Tuning a minibinder against a bacterial DUF559 protein

The target was a bacterial DUF559 domain-containing protein, possibly just one domain of it. Its binding site spanned helices, strands and loops, with many hydrophobic side chains among polar neighbours.

Target sequence: MVGELGFIPEYRFDEKRRWRFDFANPELRIAIEIEGGVWTHGRHTRAIGYRNDIEKYNSATIAGWRVLRFLPEELSTTRPLMMINQLIQQL

The 91-residue starting minibinder: SKLIMKKLKEIAKKVKGKNFKELAAIWEELVEKYGAQVPEDEFDELFKGMLFIFPNELAANQLRKKKEFKARRAAGGITKEDEAAEEAADQ

In silico complex, binder last:
Amino acid sequence: MVGELGFIPEYRFDEKRRWRFDFANPELRIAIEIEGGVWTHGRHTRAIGYRNDIEKYNSATIAGWRVLRFLPEELSTTRPLMMINQLIQQL
Amino acid sequence: SKLIMKKLKEIAKKVKGKNFKELAAIWEELVEKYGAQVPEDEFDELFKGMLFIFPNELAANQLRKKKEFKARRAAGGITKEDEAAEEAADQ
């Protein structure tokens, strides 16, 4: 029996490197990242390590993840939902 | 917060069973309702919950449609053209 799997916030996909996705569905291998963090906009801004991000996303691709990345301001439109739907429909 | 969790429970009920076009309309409604009048912390918490709820419903709808079309196709009731037409309507 497959359990009820959905999108999980702050999902850690690499145990050794402690990399996480803002949201991920591990059964579908789809991840959603908000650059600059909607929940941290204006309060918890951190410089993102450019080199670490390259490694993180290359590793995610090699492991079969499909990662969508959005800017916080895009959340005031339906564009993120449209792109997520397009990706889910390919499955 | 308890107030945001109450709103998210209501949103989860409202989105259940909705197709992409309906979900996009609900997303726009929520952005309009909350985008300019909600404290920064409440906005972040609300949108974090929406990024959990909406993609889960999109994935559930797609999975249900695929199960329904597989069952109908095995029974000889629909064609791939019918399946493609319904998928296009969700875009």

Every structure here, and every gain or loss in binding, was a computational estimate rather than a measurement. Each trial modified the parent sequence, meaning the best design up to that point. Changed residues always belong to the binder, and the residues they touch belong to the target.

1. Phenylalanine 20 went to leucine, glutamate 40 to leucine, phenylalanine 47 to asparagine and phenylalanine 52 to glycine. Phe20 had rested against Leu81, Met82 and Asn85, Phe47 against Leu75, and Phe52 against Phe7 and Pro9. Predicted binding was far worse, with no reliable placement on the target. Losing three aromatic rings probably removed too much hydrophobic surface.

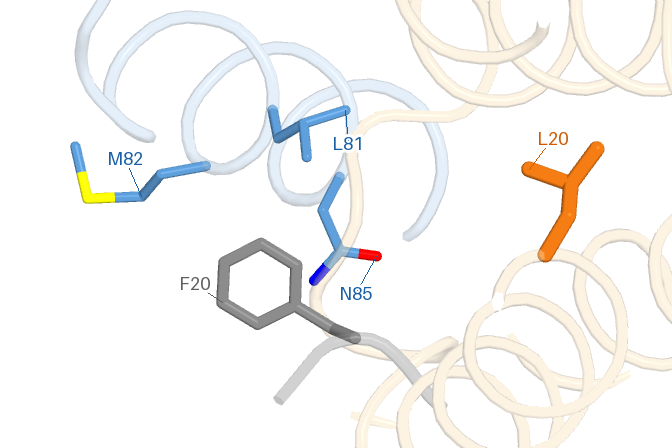
Phenylalanine 20 (old side chain, gray) to leucine (new, orange), overlaid on the parent pose beside target Leu81, Met82 and Asn85 (blue). Only one of the repeated predictions is pictured each time, with dashes for its possible hydrogen bonds; the text follows the consensus of the predictions, so the two can differ.

2. Phenylalanine 20 went to valine, leucine 51 to phenylalanine and leucine 58 to asparagine. Leu51, on the binder's third helix, had touched Phe23, Ile34 and Leu75, while Leu58 met Asn85. The variant ranked far below the parent sequence and found no dependable pose. Lost packing or crowding could have been responsible.

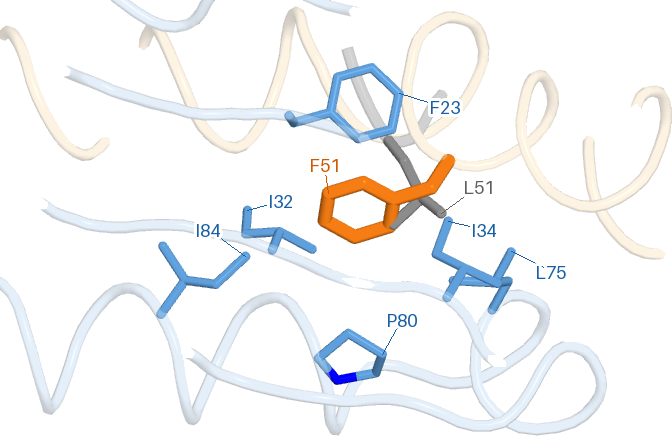
Leucine 51 to phenylalanine, near target Phe23, Ile34 and Leu75.

3. Asparagine 56, which lay against Gly6 and Phe7 and hydrogen-bonded to the Phe7 backbone, went to leucine. This sharply lowered predicted affinity and left the pose uncertain. Leucine is similar in size but its side chain cannot hydrogen-bond, suggesting that this bond mattered.

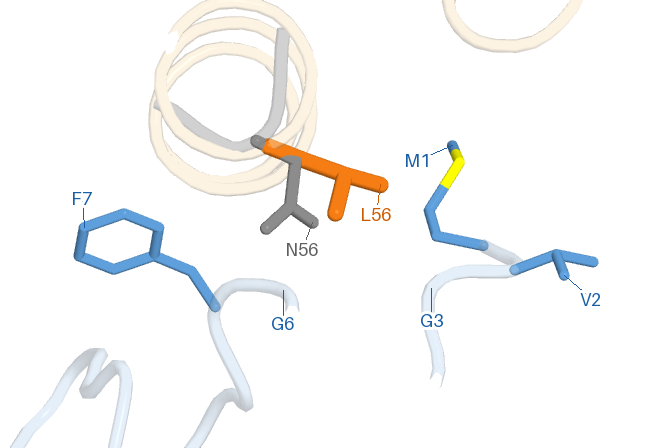
Asparagine 56 to leucine, near target Gly6 and Phe7.

4. Lysine 16 went to glutamine, glutamate 28 to aspartate, aspartate 41 to glutamate and phenylalanine 47 to tyrosine. Only Glu28 and Phe47 had steady partners, Thr78 and Leu75 respectively. Modelled binding was far worse. With no trustworthy pose, the cost of these conservative changes went unexplained.

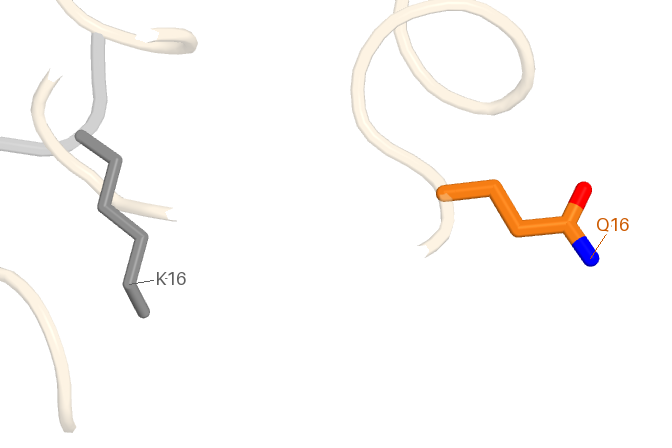
Lysine 16 to glutamine, overlaid on the parent pose, with no target residue nearby.

5. Phenylalanine 20, the second helix's contact with Leu81, Met82 and Asn85, went to asparagine. The variant fell far short of the parent sequence and could not be placed confidently. A small polar amide probably could not replace the ring over target Leu81 and Met82.

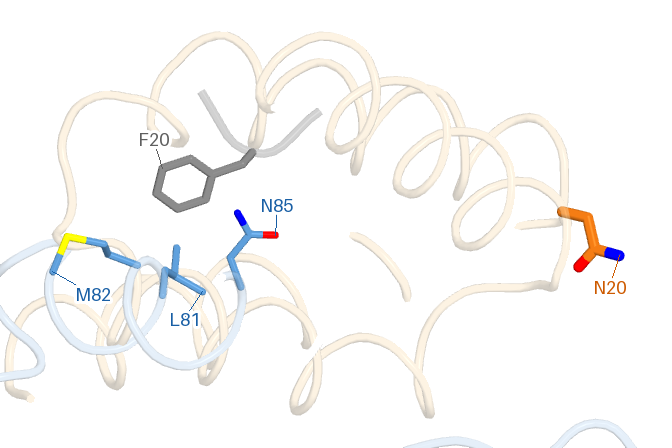
Phenylalanine 20 to asparagine, overlaid on the parent pose beside target Leu81, Met82 and Asn85.

6. Phenylalanine 20 to asparagine came with lysine 66 to methionine, glutamate 87 to lysine and glutamine 91 to leucine. Lys66 had hydrogen-bonded to the backbone of target Leu91. Computed affinity dropped steeply, and no clear pose emerged. Losing Phe20 may have been enough, as in trial 5.

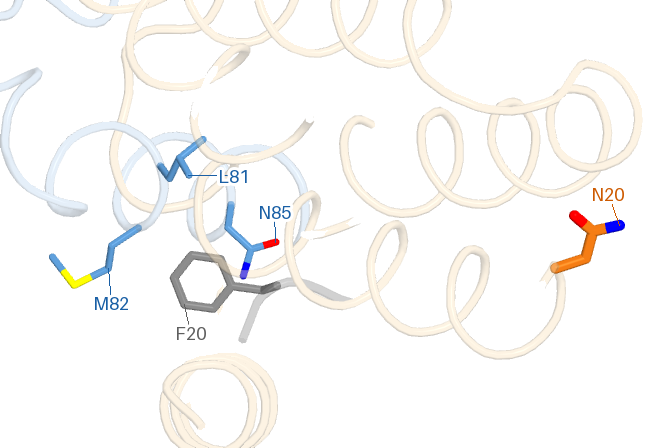
Phenylalanine 20 to asparagine, superimposed on the parent pose near target Leu81, Met82 and Asn85.

7. Aspartate 41 went to tryptophan, aspartate 44 to valine and leucine 58 to methionine. Only Leu58 had a consistent contact, with Asn85. Under these changes, predicted binding was far worse. The pose was too uncertain to suggest a cause.

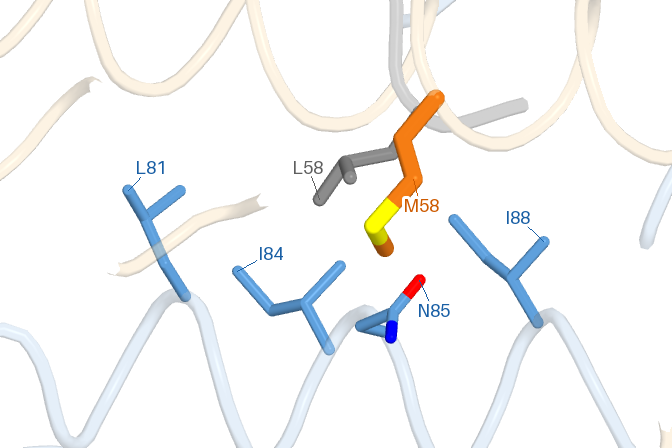
Leucine 58 to methionine, overlaid on the parent pose near target Leu81, Asn85 and Ile88.

8. Asparagine 56, the partner of the Phe7 backbone, went to arginine. The variant underperformed the parent sequence in prediction. Arg56 touched Leu5 and Gly6 without making that hydrogen bond, and binder Phe52 lost target Pro9. As with leucine, the missing bond was a likely cause.

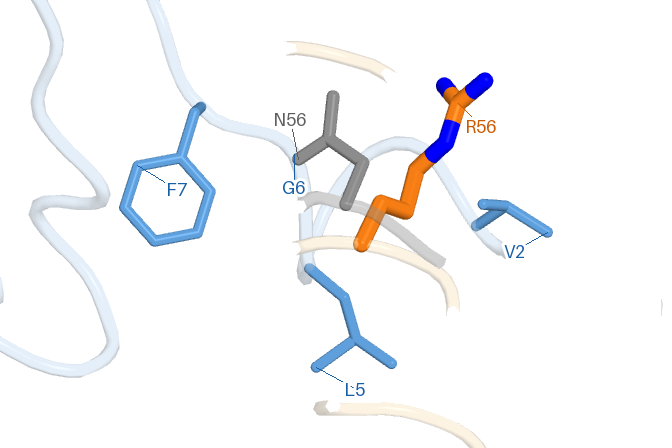
Asparagine 56 to arginine, near target Leu5, Gly6 and Phe7.

9. Alanine 59, which only grazed Leu28 and Ile88, went to tyrosine. This raised predicted affinity, and the variant became the parent sequence. Tyr59 reached Gly6, Asn25 and Leu28 and hydrogen-bonded to Glu27, while binder Gln62 gained a hydrogen bond to target Gln89. The ring apparently filled unused space.

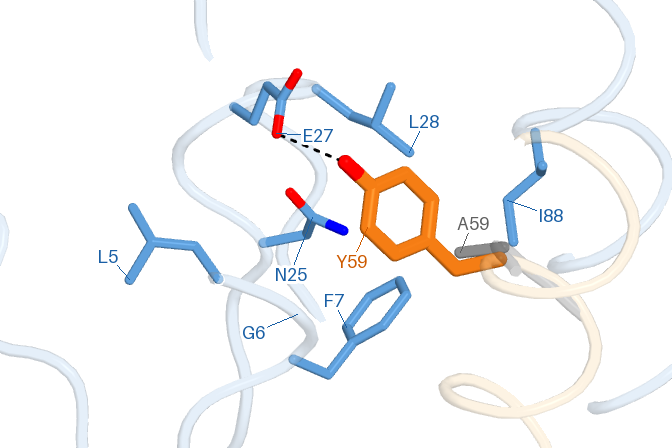
Alanine 59 to tyrosine, near target Gly6, Asn25, Glu27 and Leu28.

10. Tryptophan 27 went to tyrosine, aspartate 44 to leucine, phenylalanine 47 to tyrosine and tyrosine 59 to alanine. Trp27 had hydrogen-bonded to the backbones of Leu75 and Thr77, and Asp44 had touched Trp39. Modelled binding was worse. Tyr27 kept only the bond to Leu75, and Ala59 gave up the tyrosine's contacts; either loss could have contributed.

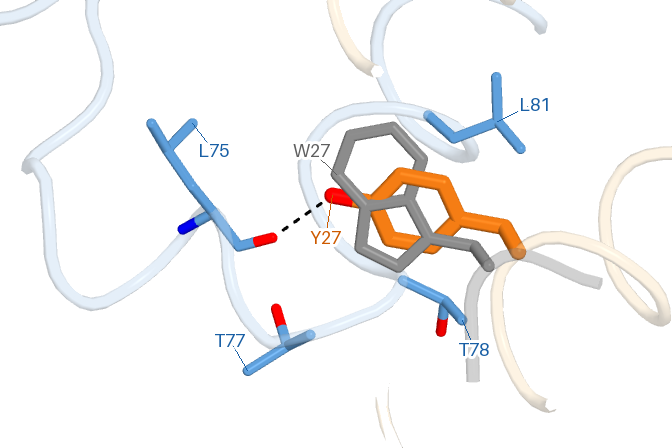
Tryptophan 27 to tyrosine, near target Leu75, Thr77 and Thr78.

11. Glutamine 62, which touched Ile88 and hydrogen-bonded to Gln89, went to tryptophan. The variant ranked far behind the parent sequence, without a reliable pose. Perhaps the bulky ring competed for space with binder Tyr59, one helical turn away.

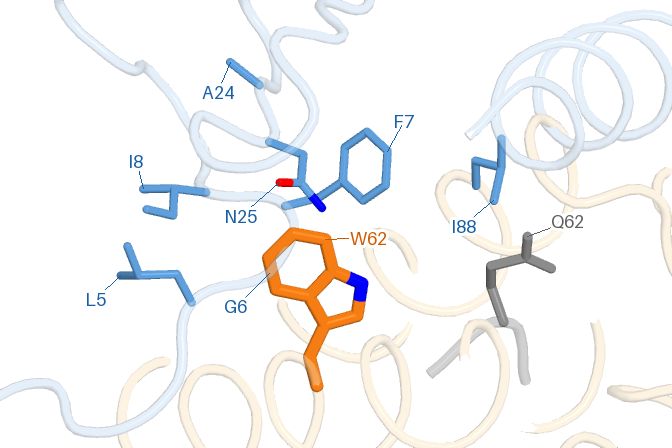
Glutamine 62 to tryptophan, overlaid on the parent pose near target Leu5, Phe7 and Ile88.

12. Leucine 23, alanine 24 and aspartate 44 all went to phenylalanine, and asparagine 56 to leucine. The first two had brushed Leu81, Asp44 had met Trp39, and Asn56 had bonded to Phe7. Predicted affinity fell greatly. The binder adopted a different pose, with its Phe24 on Leu81 and Asn85 and its Phe44 on Ile34 and Leu75. Added bulk and the missing asparagine may both have displaced it.

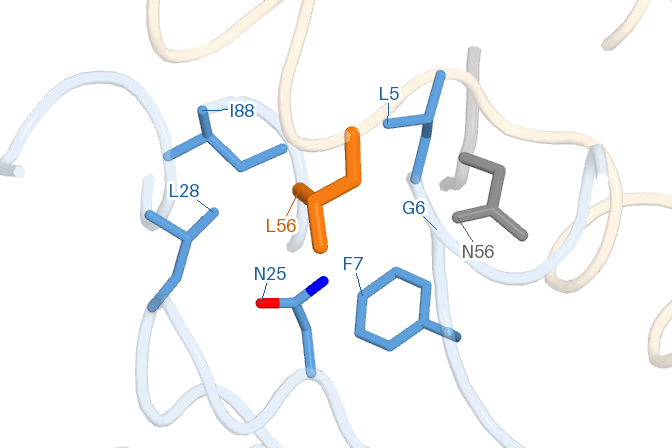
Asparagine 56 to leucine, near target Leu5, Gly6, Phe7 and Leu28.

13. Aspartate 44 went to threonine, phenylalanine 54 to leucine, asparagine 56 to leucine and glutamine 62 to histidine. Their partners had included Trp39, Leu81, Phe7 and Gln89, respectively. Computed binding was far worse, with no settled pose. Leu56 was a plausible culprit, given trial 3.

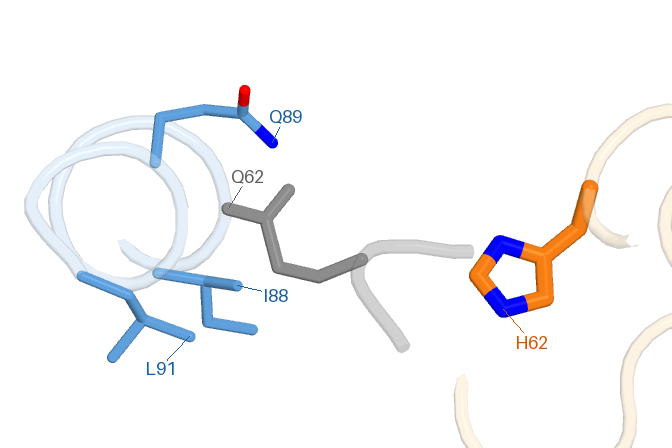
Glutamine 62 to histidine, overlaid on the parent pose near target Ile88, Gln89 and Leu91.

14. Leucine 51, nestled against Phe23, Ile34 and Leu75, went to valine. The prediction put this far below the parent sequence. Val51 kept only Leu75, the pose shifted, and binder Phe52 lost target Phe7. Valine was probably too short to span the patch.

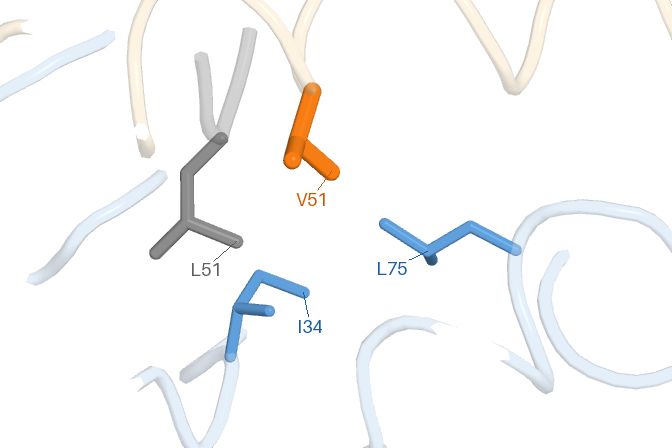
Leucine 51 to valine, with the old binder overlaid on the new pose near target Ile34 and Leu75.

15. Proline 55 went to isoleucine, tyrosine 59 to alanine and lysine 66 to arginine. Pro55 had touched Phe7, Ile32 and Ile84, Tyr59 had bonded to Glu27, and Lys66 had only skimmed Leu91. Predicted affinity rose, and all three changes were kept. Ile55 met Phe7, Phe23 and Ile84, and Arg66 hydrogen-bonded to the Leu91 backbone. Replacing proline may also have steadied the helix, though no change was isolated.

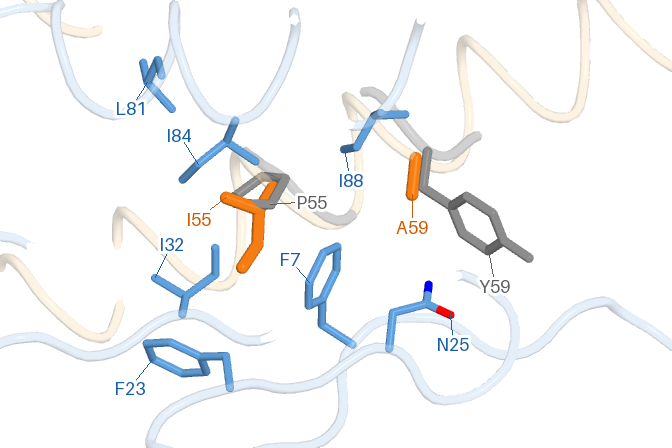
Proline 55 to isoleucine and tyrosine 59 to alanine, near target Phe7, Phe23, Ile84 and Ile88.

16. Leucine 23 went to isoleucine, valine 31 to arginine, phenylalanine 54 to tyrosine and leucine 63 to methionine. Val31 had touched Ser76 and Phe54 had touched Leu81, while both leucines were marginal. Modelled binding was far worse, and the pose was unresolved. A new charge or hydroxyl may have been hard to bury.

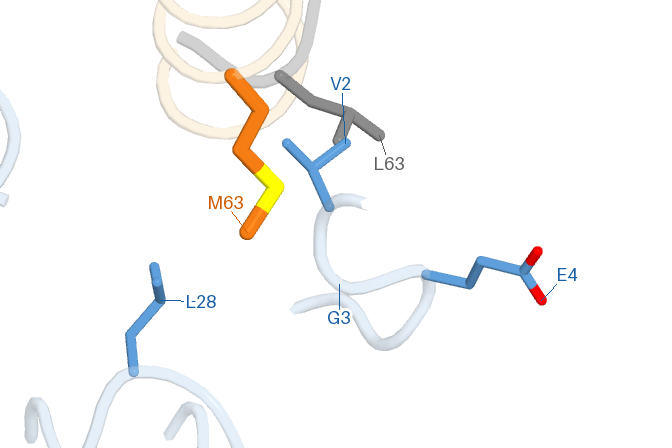
Leucine 63 to methionine, near target Val2, Gly3, Glu4 and Leu28.

17. Alanine 24 went to leucine, glycine 35 to threonine, aspartate 44 to leucine and glutamine 62 to tryptophan. Ala24 had touched Thr78 and Gln62 had touched Ile88; the others lacked steady partners. The variant outperformed the parent sequence in prediction and replaced it. Leu24 added Leu81, and Trp62 spread across Leu5, Leu28, Ile88 and Leu91. Unlike in trial 11, binder position 59 held alanine, possibly leaving room for tryptophan, but the gain belonged to the set.

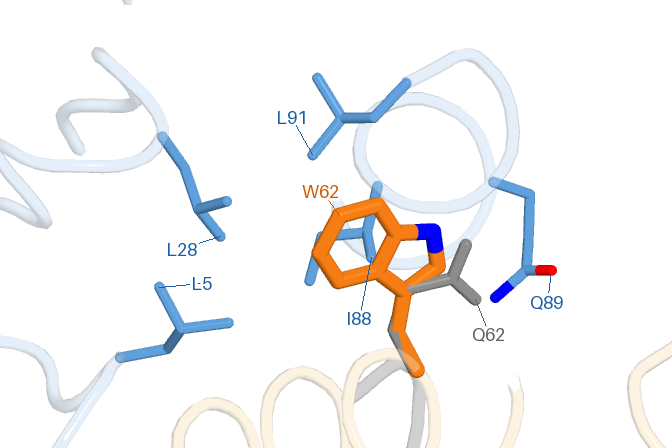
Glutamine 62 to tryptophan, near target Leu5, Leu28, Ile88 and Leu91.

18. Leucine 24 went to aspartate, glutamate 28 to alanine, isoleucine 55 to glutamate and arginine 64 to glycine. Leu24 and Glu28 had shared Thr78, while Ile55 covered Phe7, Phe23 and Ile84. These changes lowered computed affinity. Asp24 and Ala28 made only faint contact, and Glu55 kept the isoleucine's neighbours, probably at the cost of burying a charge.

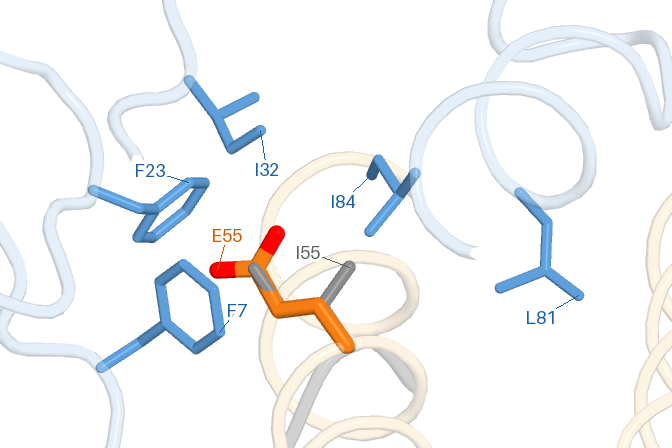
Isoleucine 55 to glutamate, near target Phe7, Phe23 and Ile84.

19. Leucine 51 went to glutamine, alanine 59 to glutamate and leucine 63 to phenylalanine. Leu51 and Ala59 had made only light contacts, and Leu63 had touched Leu5. Predicted binding was far worse. Gln51 hydrogen-bonded to the Leu75 and Thr77 backbones and Glu59 to Gly6 and Asn25, but binder Trp27 lost its bond to target Leu75. The new bonds probably could not repay the cost of removing polar groups from water.

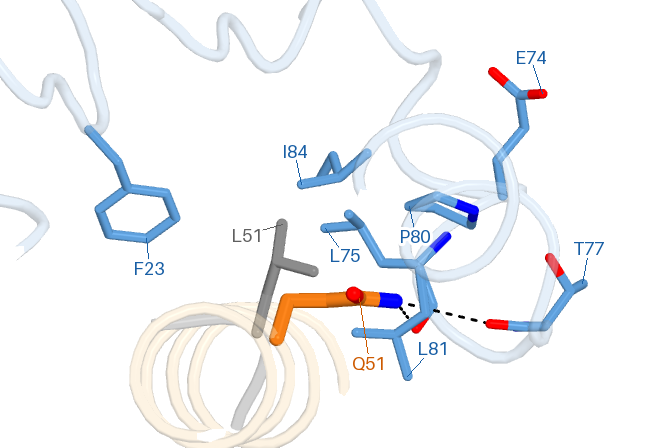
Leucine 51 to glutamine, near target Leu75, Thr77 and Pro80.

The best design came from trial 17 and ranked far above the start in prediction. It carried Leu24, Thr35, Leu44, Ile55, Trp62 and Arg66, with position 59 back at alanine.

Final sequence: SKLIMKKLKEIAKKVKGKNFKELLAIWEELVEKYTAQVPEDEFLELFKGMLFIFINELAANWLRKRKEFKARRAAGGITKEDEAAEEAADQ

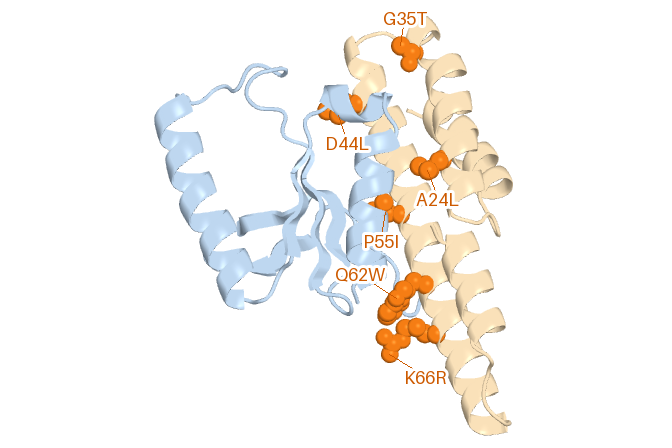
The final complex, with the target pale blue, the binder pale orange and side chains that differ from the start as orange spheres.

The predictions favored a broad hydrophobic face across the binder's second and third helices. Binder Phe20, Leu24 and Phe54 gathered around target Leu81, and binder Phe47 covered target Leu75. Binder Phe52 and Ile55 covered target Phe7 and Phe23, with leucine preferred at nearby position 51. Two binder residues supplied hydrogen bonds to the target's backbone: Trp27 to Leu75 and Thr77, and Asn56 to Phe7.

Improved designs held a large aromatic residue at binder position 59 or 62, but not both. The predictions argued against shrinking Phe20 or Leu51, replacing Asn56, and combinations that put polar or charged side chains at positions 24, 51 or 55, even when new hydrogen bonds appeared.